Scientist: The target is the coil containing protein from unclassified Caudoviricetes, possibly just one domain of it.

Target sequence: MSNSVPFGATHVNSVNGKYFKVEGGVVVFTYGISNPNRNNGTMIKDCPWINEINSHENIEESTSDKIQSLKDLQINSVCDEYMKGLYNGLELAQSVIDNREPEFLE

Starting binder: NSKRRKLSDKELMDLVLKLNDIRGNQFAEPFKKDKKLKKIFLESVKIFRKVLKERENVSEKDLKKAYELYDKFLDRMMKILQ

The two are predicted to dock like this:
């Protein structure tokens, strides 16, 4: 969902946000630096901070994001106490997961 | 006393949807004026909040209680509709 992921990048450093292209478990290109070959040869099995971008995307939708999608679908249909209750149930759950105060519909 | 574990993503969403359902029905006719259902609702909200908050390491006892209260909520709704 980030529009800043460089074309061809396969991995990202979870600590500093640097992007890499990895082939056969080995870094072959580093994005966003003046010498893109500087880290070539680095074996990603030895670097737990270098993670596959597709792996992040495969599990990137959090429970809070799923709840938000449902709230977005419901908000324009809240017309009675039942529908308001449904929405506020989602808000309650989301607020607990996000560790914040709930903002219930009146 | 009870064993603790992490909720799966599926279990987490299931609990979210049950809380959604409980809260919708509690405030709708003919359910919103029933005192027994309101008591079950309040107990359910307490345990659901706890389970959701502790989702990374929830007690099996608390999780079981959450599902039992949801079943009691459904059972009471069915009795009200009869």
């Amino acid at each position: 969902m980030s529009n800043s992921v460089p074309f061809g990048a396969t991995h990202v450093n979870s600590v500093n946000g640097k992007y890499f292209k990895v082939e056969g478990g080995v870094v072959v290109f580093t994005y966003g630096i003046s010498n893109p070959n500087r880290n070539n040869g680095t074996m990603i099995k030895d670097c737990p901070w270098i993670n596959e971008i597709n792996s992040h995307e495969n599990i990137e939708e959090s429970t809070s994001d799923k709840i938000q999608s449902l709230k977005d679908l419901q908000i324009n249909s809240v017309c009675d106490e039942y529908m308001k209750g449904l929405y506020n149930g989602l808000e309650l759950a989301q607020s607990v997961i996000d560790n914040r105060e709930p903002e219930f519909l009146e | 006393n009870s064993k603790r574990r992490k909720l799966s993503d599926k279990e987490l969403m299931d609990l979210v949807l049950k809380l959604n359902d409980i809260r919708g029905n509690q405030f709708a006719e003919p359910f919103k004026k029933d005192k027994k259902l309101k008591k079950i609702f309040l107990e359910s909200v307490k345990i659901f909040r706890k389970v959701l908050k502790e989702r990374e390491n929830v007690s099996e006892k608390d999780l079981k209680k959450a599902y039992e209260l949801y079943d009691k909520f459904l059972d009471r709704m069915m009795k009200i509709l009869q």

Colleague: All structures and binding outcomes here are computer predictions, and none is a laboratory measurement.

Scientist: The first trial is N20I, in the binder's first helix. How does it fare?

Colleague: It is predicted to impair binding. The binder's Asn20 lies against the target's Leu86 and Leu90 and hydrogen bonds to the backbone of Leu86. Isoleucine might seem a good partner for leucines, but it cannot make that side-chain bond. The variant has no reliable placement on the target, so the cause is uncertain. We keep asparagine.

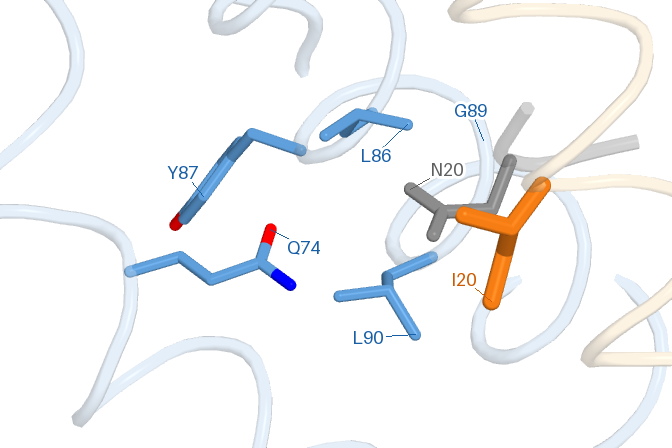
N20I beside the target's Leu86 and Leu90, with the old side chain gray, the new one orange and target residues blue. These views use one predicted model apiece and draw its polar contacts as dashes; the discussion ignores those that don't recur across predictions.

Scientist: What about F27L, further along that helix?

Colleague: It scores below the starting design. The binder's Phe27 only grazes the target's Glu81 and Tyr82, and with leucine the binding arrangement becomes uncertain. Such light contacts don't explain the loss, though the ring may help support the binder's own shape.

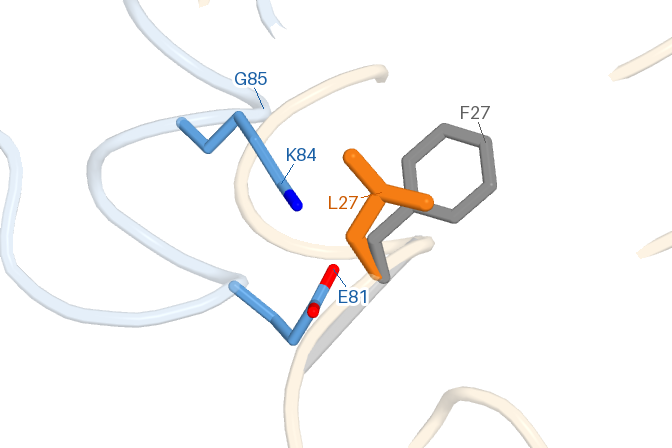
F27L laid onto the earlier design's pose, near the target's Glu81, Lys84 and Gly85.

Scientist: And if L19Y puts a ring into the first helix?

Colleague: That variant is expected to be a weaker binder than the start. The binder's Leu19 rests on the target's Leu92 and Ala93, a nonpolar patch. Tyrosine gives no dependable picture of the complex, but its bulk and hydroxyl may fit poorly there.

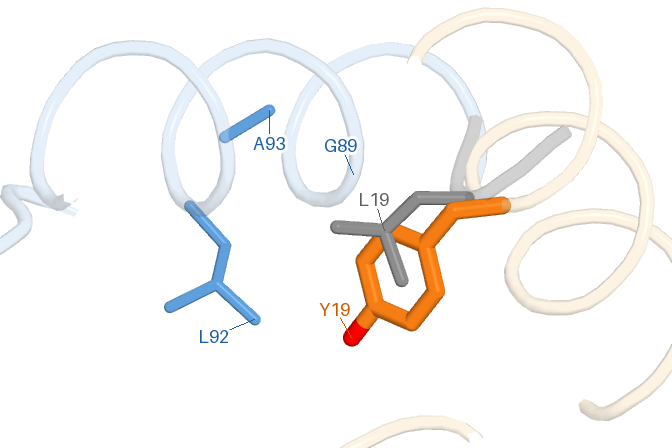
L19Y with the target's Gly89, Leu92 and Ala93.

Scientist: How does a smaller side chain do there, with L19V?

Colleague: It is also predicted to be damaging, and again the binder's placement is unclear. Valine is shorter than leucine and less comfortable in a helix, so it may fall short of the target's Leu92 and Ala93. Together, these two trials suggest that leucine's size and shape both matter, and it stays.

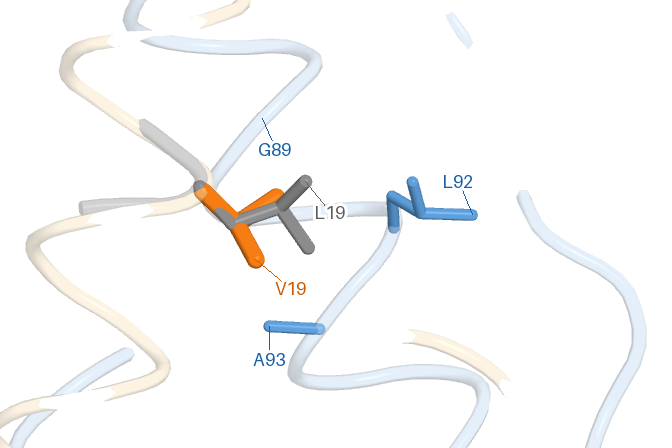
L19V with the target's Gly89, Leu92 and Ala93.

Scientist: What does R23Q do, one helical turn along?

Colleague: It is predicted to be tolerated, scoring about level with the start. The binder's Arg23 lies across the target's Gly85, Asn88, Gly89 and Phe104, while glutamine keeps only Gly89. Arginine's charge and broader contacts therefore seem to contribute little overall. The starting sequence remains the best design so far.

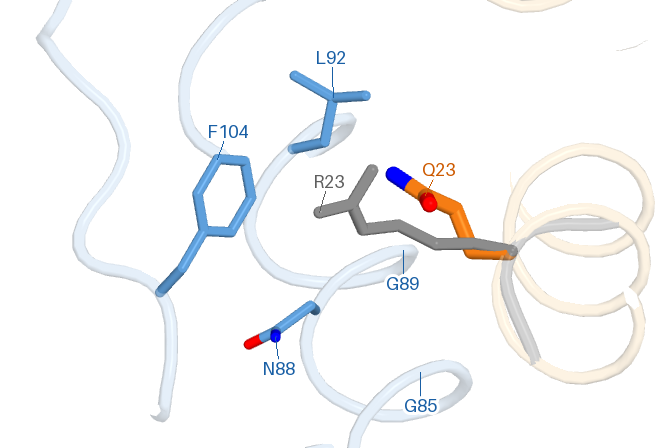
R23Q among the target's Gly85, Asn88, Gly89 and Phe104.

Scientist: And G24N, at the neighboring binder position?

Colleague: It scores far below the start. The binder's Gly24 makes faint contact with the target's Glu81, Tyr82, Gly85 and Leu86. With asparagine, no trustworthy arrangement emerges. Glycine has only a hydrogen for a side chain, so I infer that the two helices pass too closely here to leave room for asparagine.

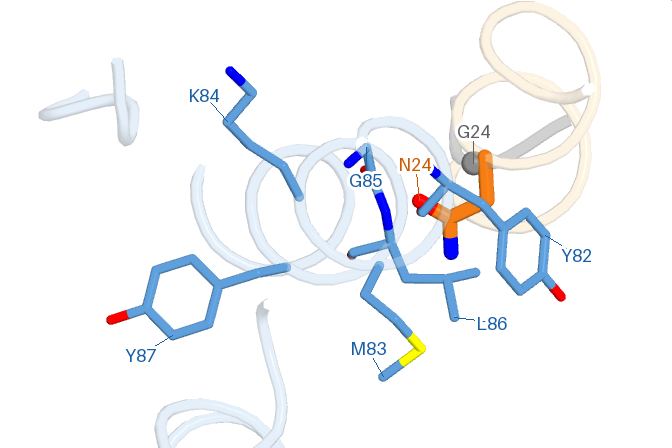
G24N laid onto the earlier design's pose, beside the target's Tyr82, Gly85 and Leu86.

Scientist: Returning to binder position 23, what happens with R23Y?

Colleague: It is expected to be a much stronger binder than the start. Tyrosine keeps arginine's contacts with the target's Asn88 and Gly89, gives up Gly85 and Phe104, and reaches Leu92. A glycine leaves an open patch on a helix surface, and the ring plausibly covers it while burying nonpolar surface against the leucine. This becomes the best design so far.

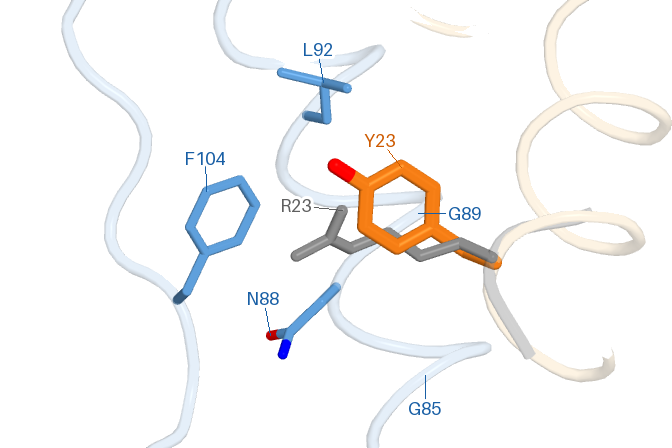
R23Y with the target's Asn88, Gly89 and Leu92.

Scientist: With Tyr23 in the binder, what does N20R bring?

Colleague: It is predicted to improve binding greatly over R23Y alone. In that design, the binder's Asn20 touches the target's Leu86 and Leu90 but no longer shows its backbone hydrogen bond. Arginine keeps both leucine contacts and adds a hydrogen bond to the target's Gln74. Its long carbon chain can lie along the leucines while its charged tip reaches a polar partner, which may explain the gain. Both substitutions carry forward.

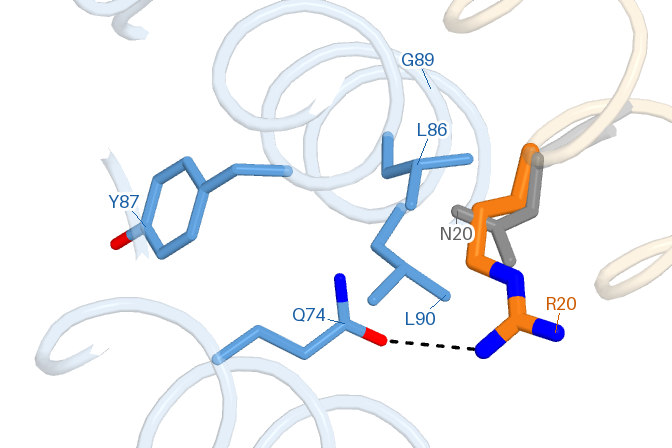
N20R with the target's Gln74, Leu86 and Leu90.

Scientist: How does N25V, in the first helix, compare with that design?

Colleague: It scores about the same and is not adopted. Asparagine and valine both just brush the target's Tyr82, which suggests a peripheral position. The hydrogen bond between the binder's Arg20 and the target's Gln74 also disappears without an evident cost, so that bond may not be the whole reason arginine helps.

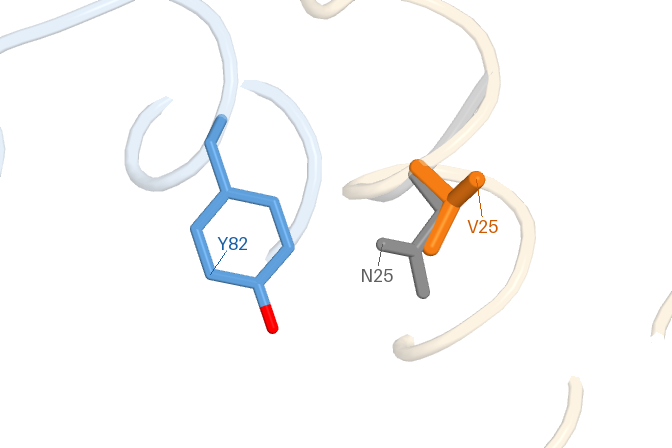
N25V near the target's Tyr82.

Scientist: What if R20F offers the target's leucines an aromatic ring?

Colleague: Binding is predicted to be severely impaired relative to the best design so far. The binder's Arg20 engages the target's Gln74, Leu86 and Leu90, whereas the phenylalanine variant cannot be positioned with any certainty. With the isoleucine result, this suggests that the site favors an unbranched, flexible chain with a polar end over purely nonpolar bulk. Arginine stays.

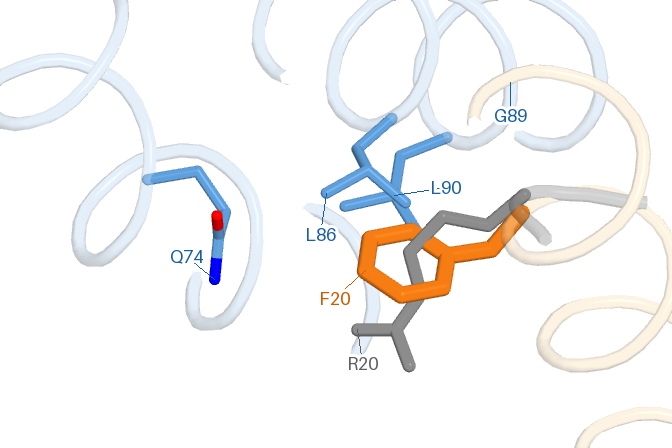
R20F with the target's Gln74, Leu86 and Leu90.

Scientist: And L12F, toward the beginning of the first helix?

Colleague: It is expected to be a much weaker binder. The binder's Leu12 touches the target's Thr63, and phenylalanine touches Ile97 as well. Elsewhere, the binder's Met13 gains the target's Thr63 and Ile67, and the binder's Lys53 meets the target's Val96. However, the binder's Leu52 loses Val96, and its Arg55 loses both its contact with the target's Ile97 and its hydrogen bond to that residue's backbone. The ring seems to displace useful interactions, so added contacts can mislead.

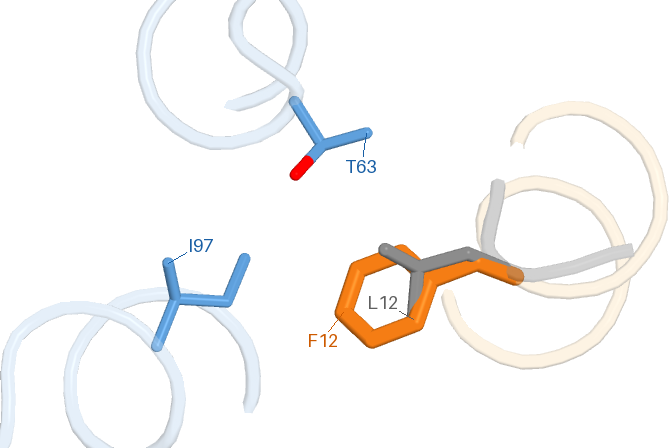
L12F with the target's Thr63 and Ile97.

Scientist: What does M13S do next door?

Colleague: It scores below the best design so far. The binder's Met13 leans against the target's Lys66, while serine has no lasting contact with the target. Methionine can lie along the carbon portion of a lysine, and serine is probably too short and polar to replace it. Methionine stays.

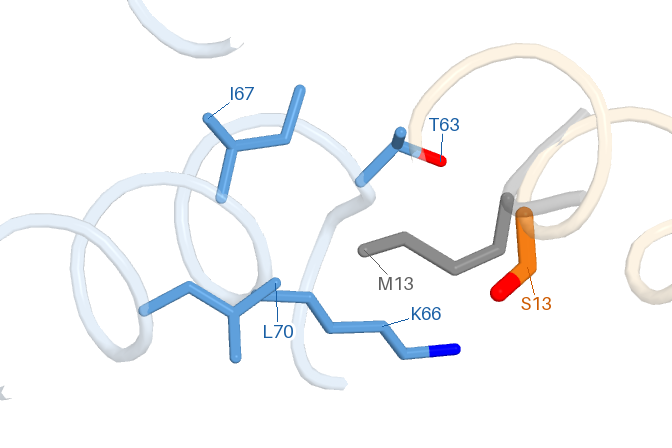
M13S near the target's Thr63, Lys66 and Ile67.

Scientist: How about R49L, in the binder's second helix?

Colleague: That substitution is predicted to be tolerated, with no clear gain. The binder's Arg49 contacts the target's Leu92 and Val96, and leucine retains only Leu92. The binder's Leu52 also loses Val96, while its Met13 gains the target's Ile67. These shifts may offset one another, and the positive charge appears dispensable. The best design so far is unchanged.

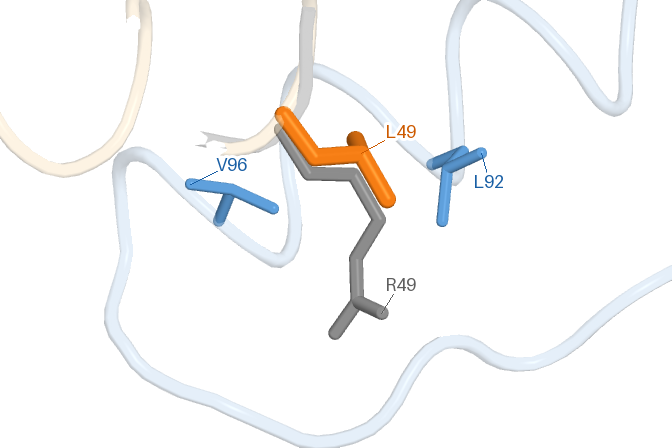
R49L with the target's Leu92 and Val96.

Scientist: Back in the first helix, what comes of F27Y?

Colleague: It scores level with the best design so far and is not kept. Either ring only skims the target's Glu81, so the added hydroxyl seems to offer little. Since tyrosine is tolerated where leucine scores lower in the starting design, an aromatic ring may matter here, though the target contacts don't show why.

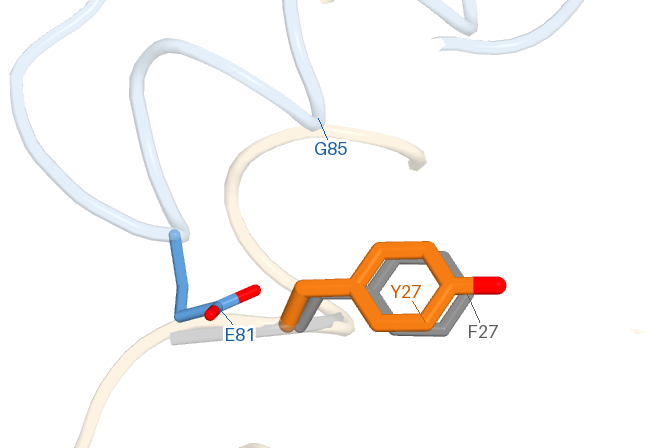
F27Y near the target's Glu81 and Gly85.

Scientist: What about G24S, a smaller addition than asparagine?

Colleague: It is predicted to be very damaging. Serine presses on the target's Tyr82, Gly85 and Leu86, which glycine only lightly meets. The binder's Tyr23 gains the target's Phe104, but its Arg20 loses the hydrogen bond to the target's Gln74, and its Arg49 loses the target's Leu92. As with asparagine, crowding is the likely cause: even a small side chain may shift the binder. Glycine stays.

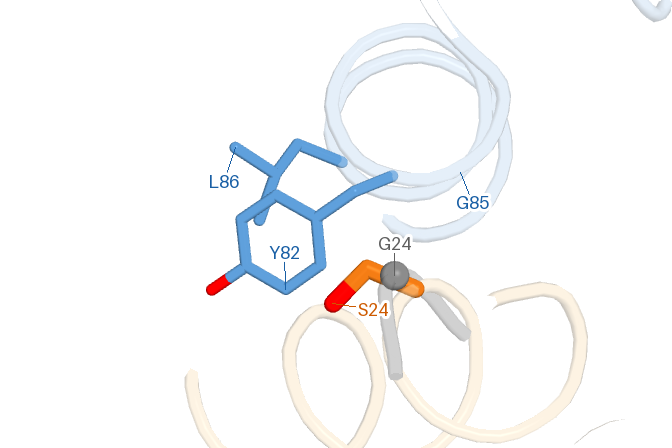
G24S against the target's Tyr82, Gly85 and Leu86.

Scientist: What happens when Y23L removes the ring from binder position 23?

Colleague: Predicted binding is essentially unchanged. Leucine keeps tyrosine's contacts with the target's Asn88, Gly89 and Leu92 and adds Gly85. So neither the ring nor the hydroxyl appears essential. Tyrosine and leucine both reach the target's Leu92, which arginine and glutamine miss, and that nonpolar contact is the likeliest source of their advantage. Tyrosine is retained.

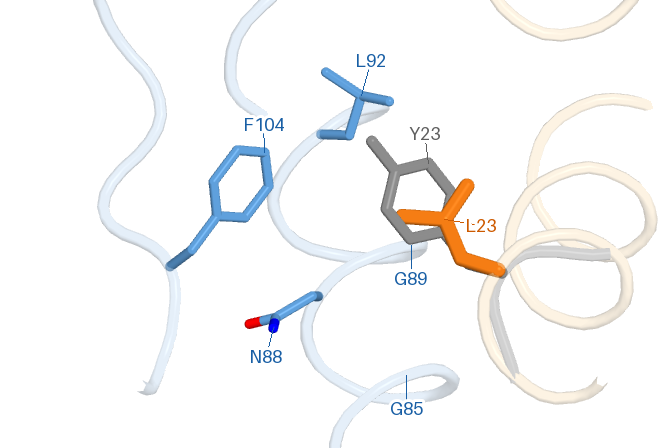
Y23L with the target's Gly85, Asn88, Gly89 and Leu92.

Scientist: And R49M, in the second helix?

Colleague: It scores about the same as the best design so far, so arginine stays. Methionine preserves both of arginine's contacts, with the target's Leu92 and Val96. This agrees with the leucine result, and suggests that the target mainly uses the nonpolar stretch of this side chain.

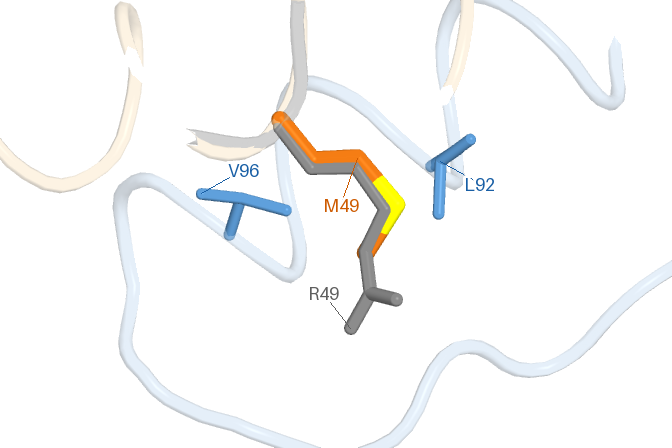
R49M with the target's Leu92 and Val96.

Scientist: Which design is best overall?

Colleague: The one carrying R23Y and N20R. It is expected to be a much stronger binder than the start, and its interface is predicted with confidence.

Final binder: NSKRRKLSDKELMDLVLKLRDIYGNQFAEPFKKDKKLKKIFLESVKIFRKVLKERENVSEKDLKKAYELYDKFLDRMMKILQ

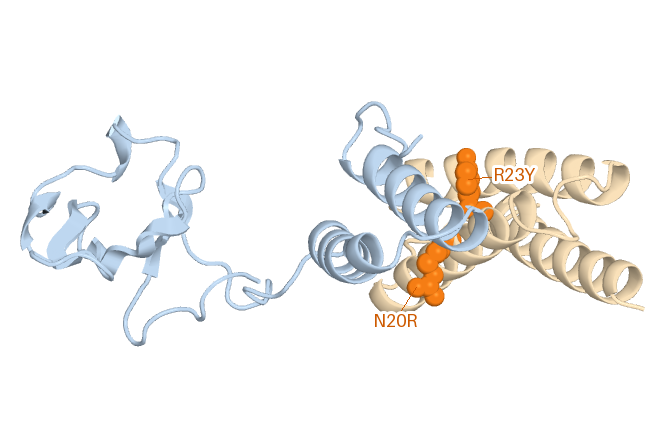
The whole final complex, with the target pale blue, the binder pale orange and the side chains changed by N20R and R23Y as orange spheres.

Scientist: So what does this target want from a binder?

Colleague: The predictions favor a helix laid closely along the target's helical surface from Tyr82 to Ile97. At binder position 20, they favor arginine, which spans the target's Leu86 and Leu90 and can reach Gln74. At binder position 23, they favor tyrosine or leucine covering the target's Gly89 and Leu92. Binder position 24 does best as glycine. The binder's Leu19 suits the target's Leu92 and Ala93, its Leu12 suits Thr63, and its Met13 has the length to meet Lys66.

Other modelled contacts come from positions that the trials leave untested. The binder's Val16 meets the target's Ile67 and Ala93, its Ala28 meets Tyr82, its Leu52 meets Ala93 and Val96, and its Arg55 bonds to the backbone of Ile97.

There is some freedom in the binder: position 49 accepts arginine, leucine or methionine, position 25 asparagine or valine, and position 27 phenylalanine or tyrosine. The predictions argue against adding a side chain at 24, isoleucine or phenylalanine at 20, rings at 12 or 19, and trimming the side chains at 13, 19 or 27.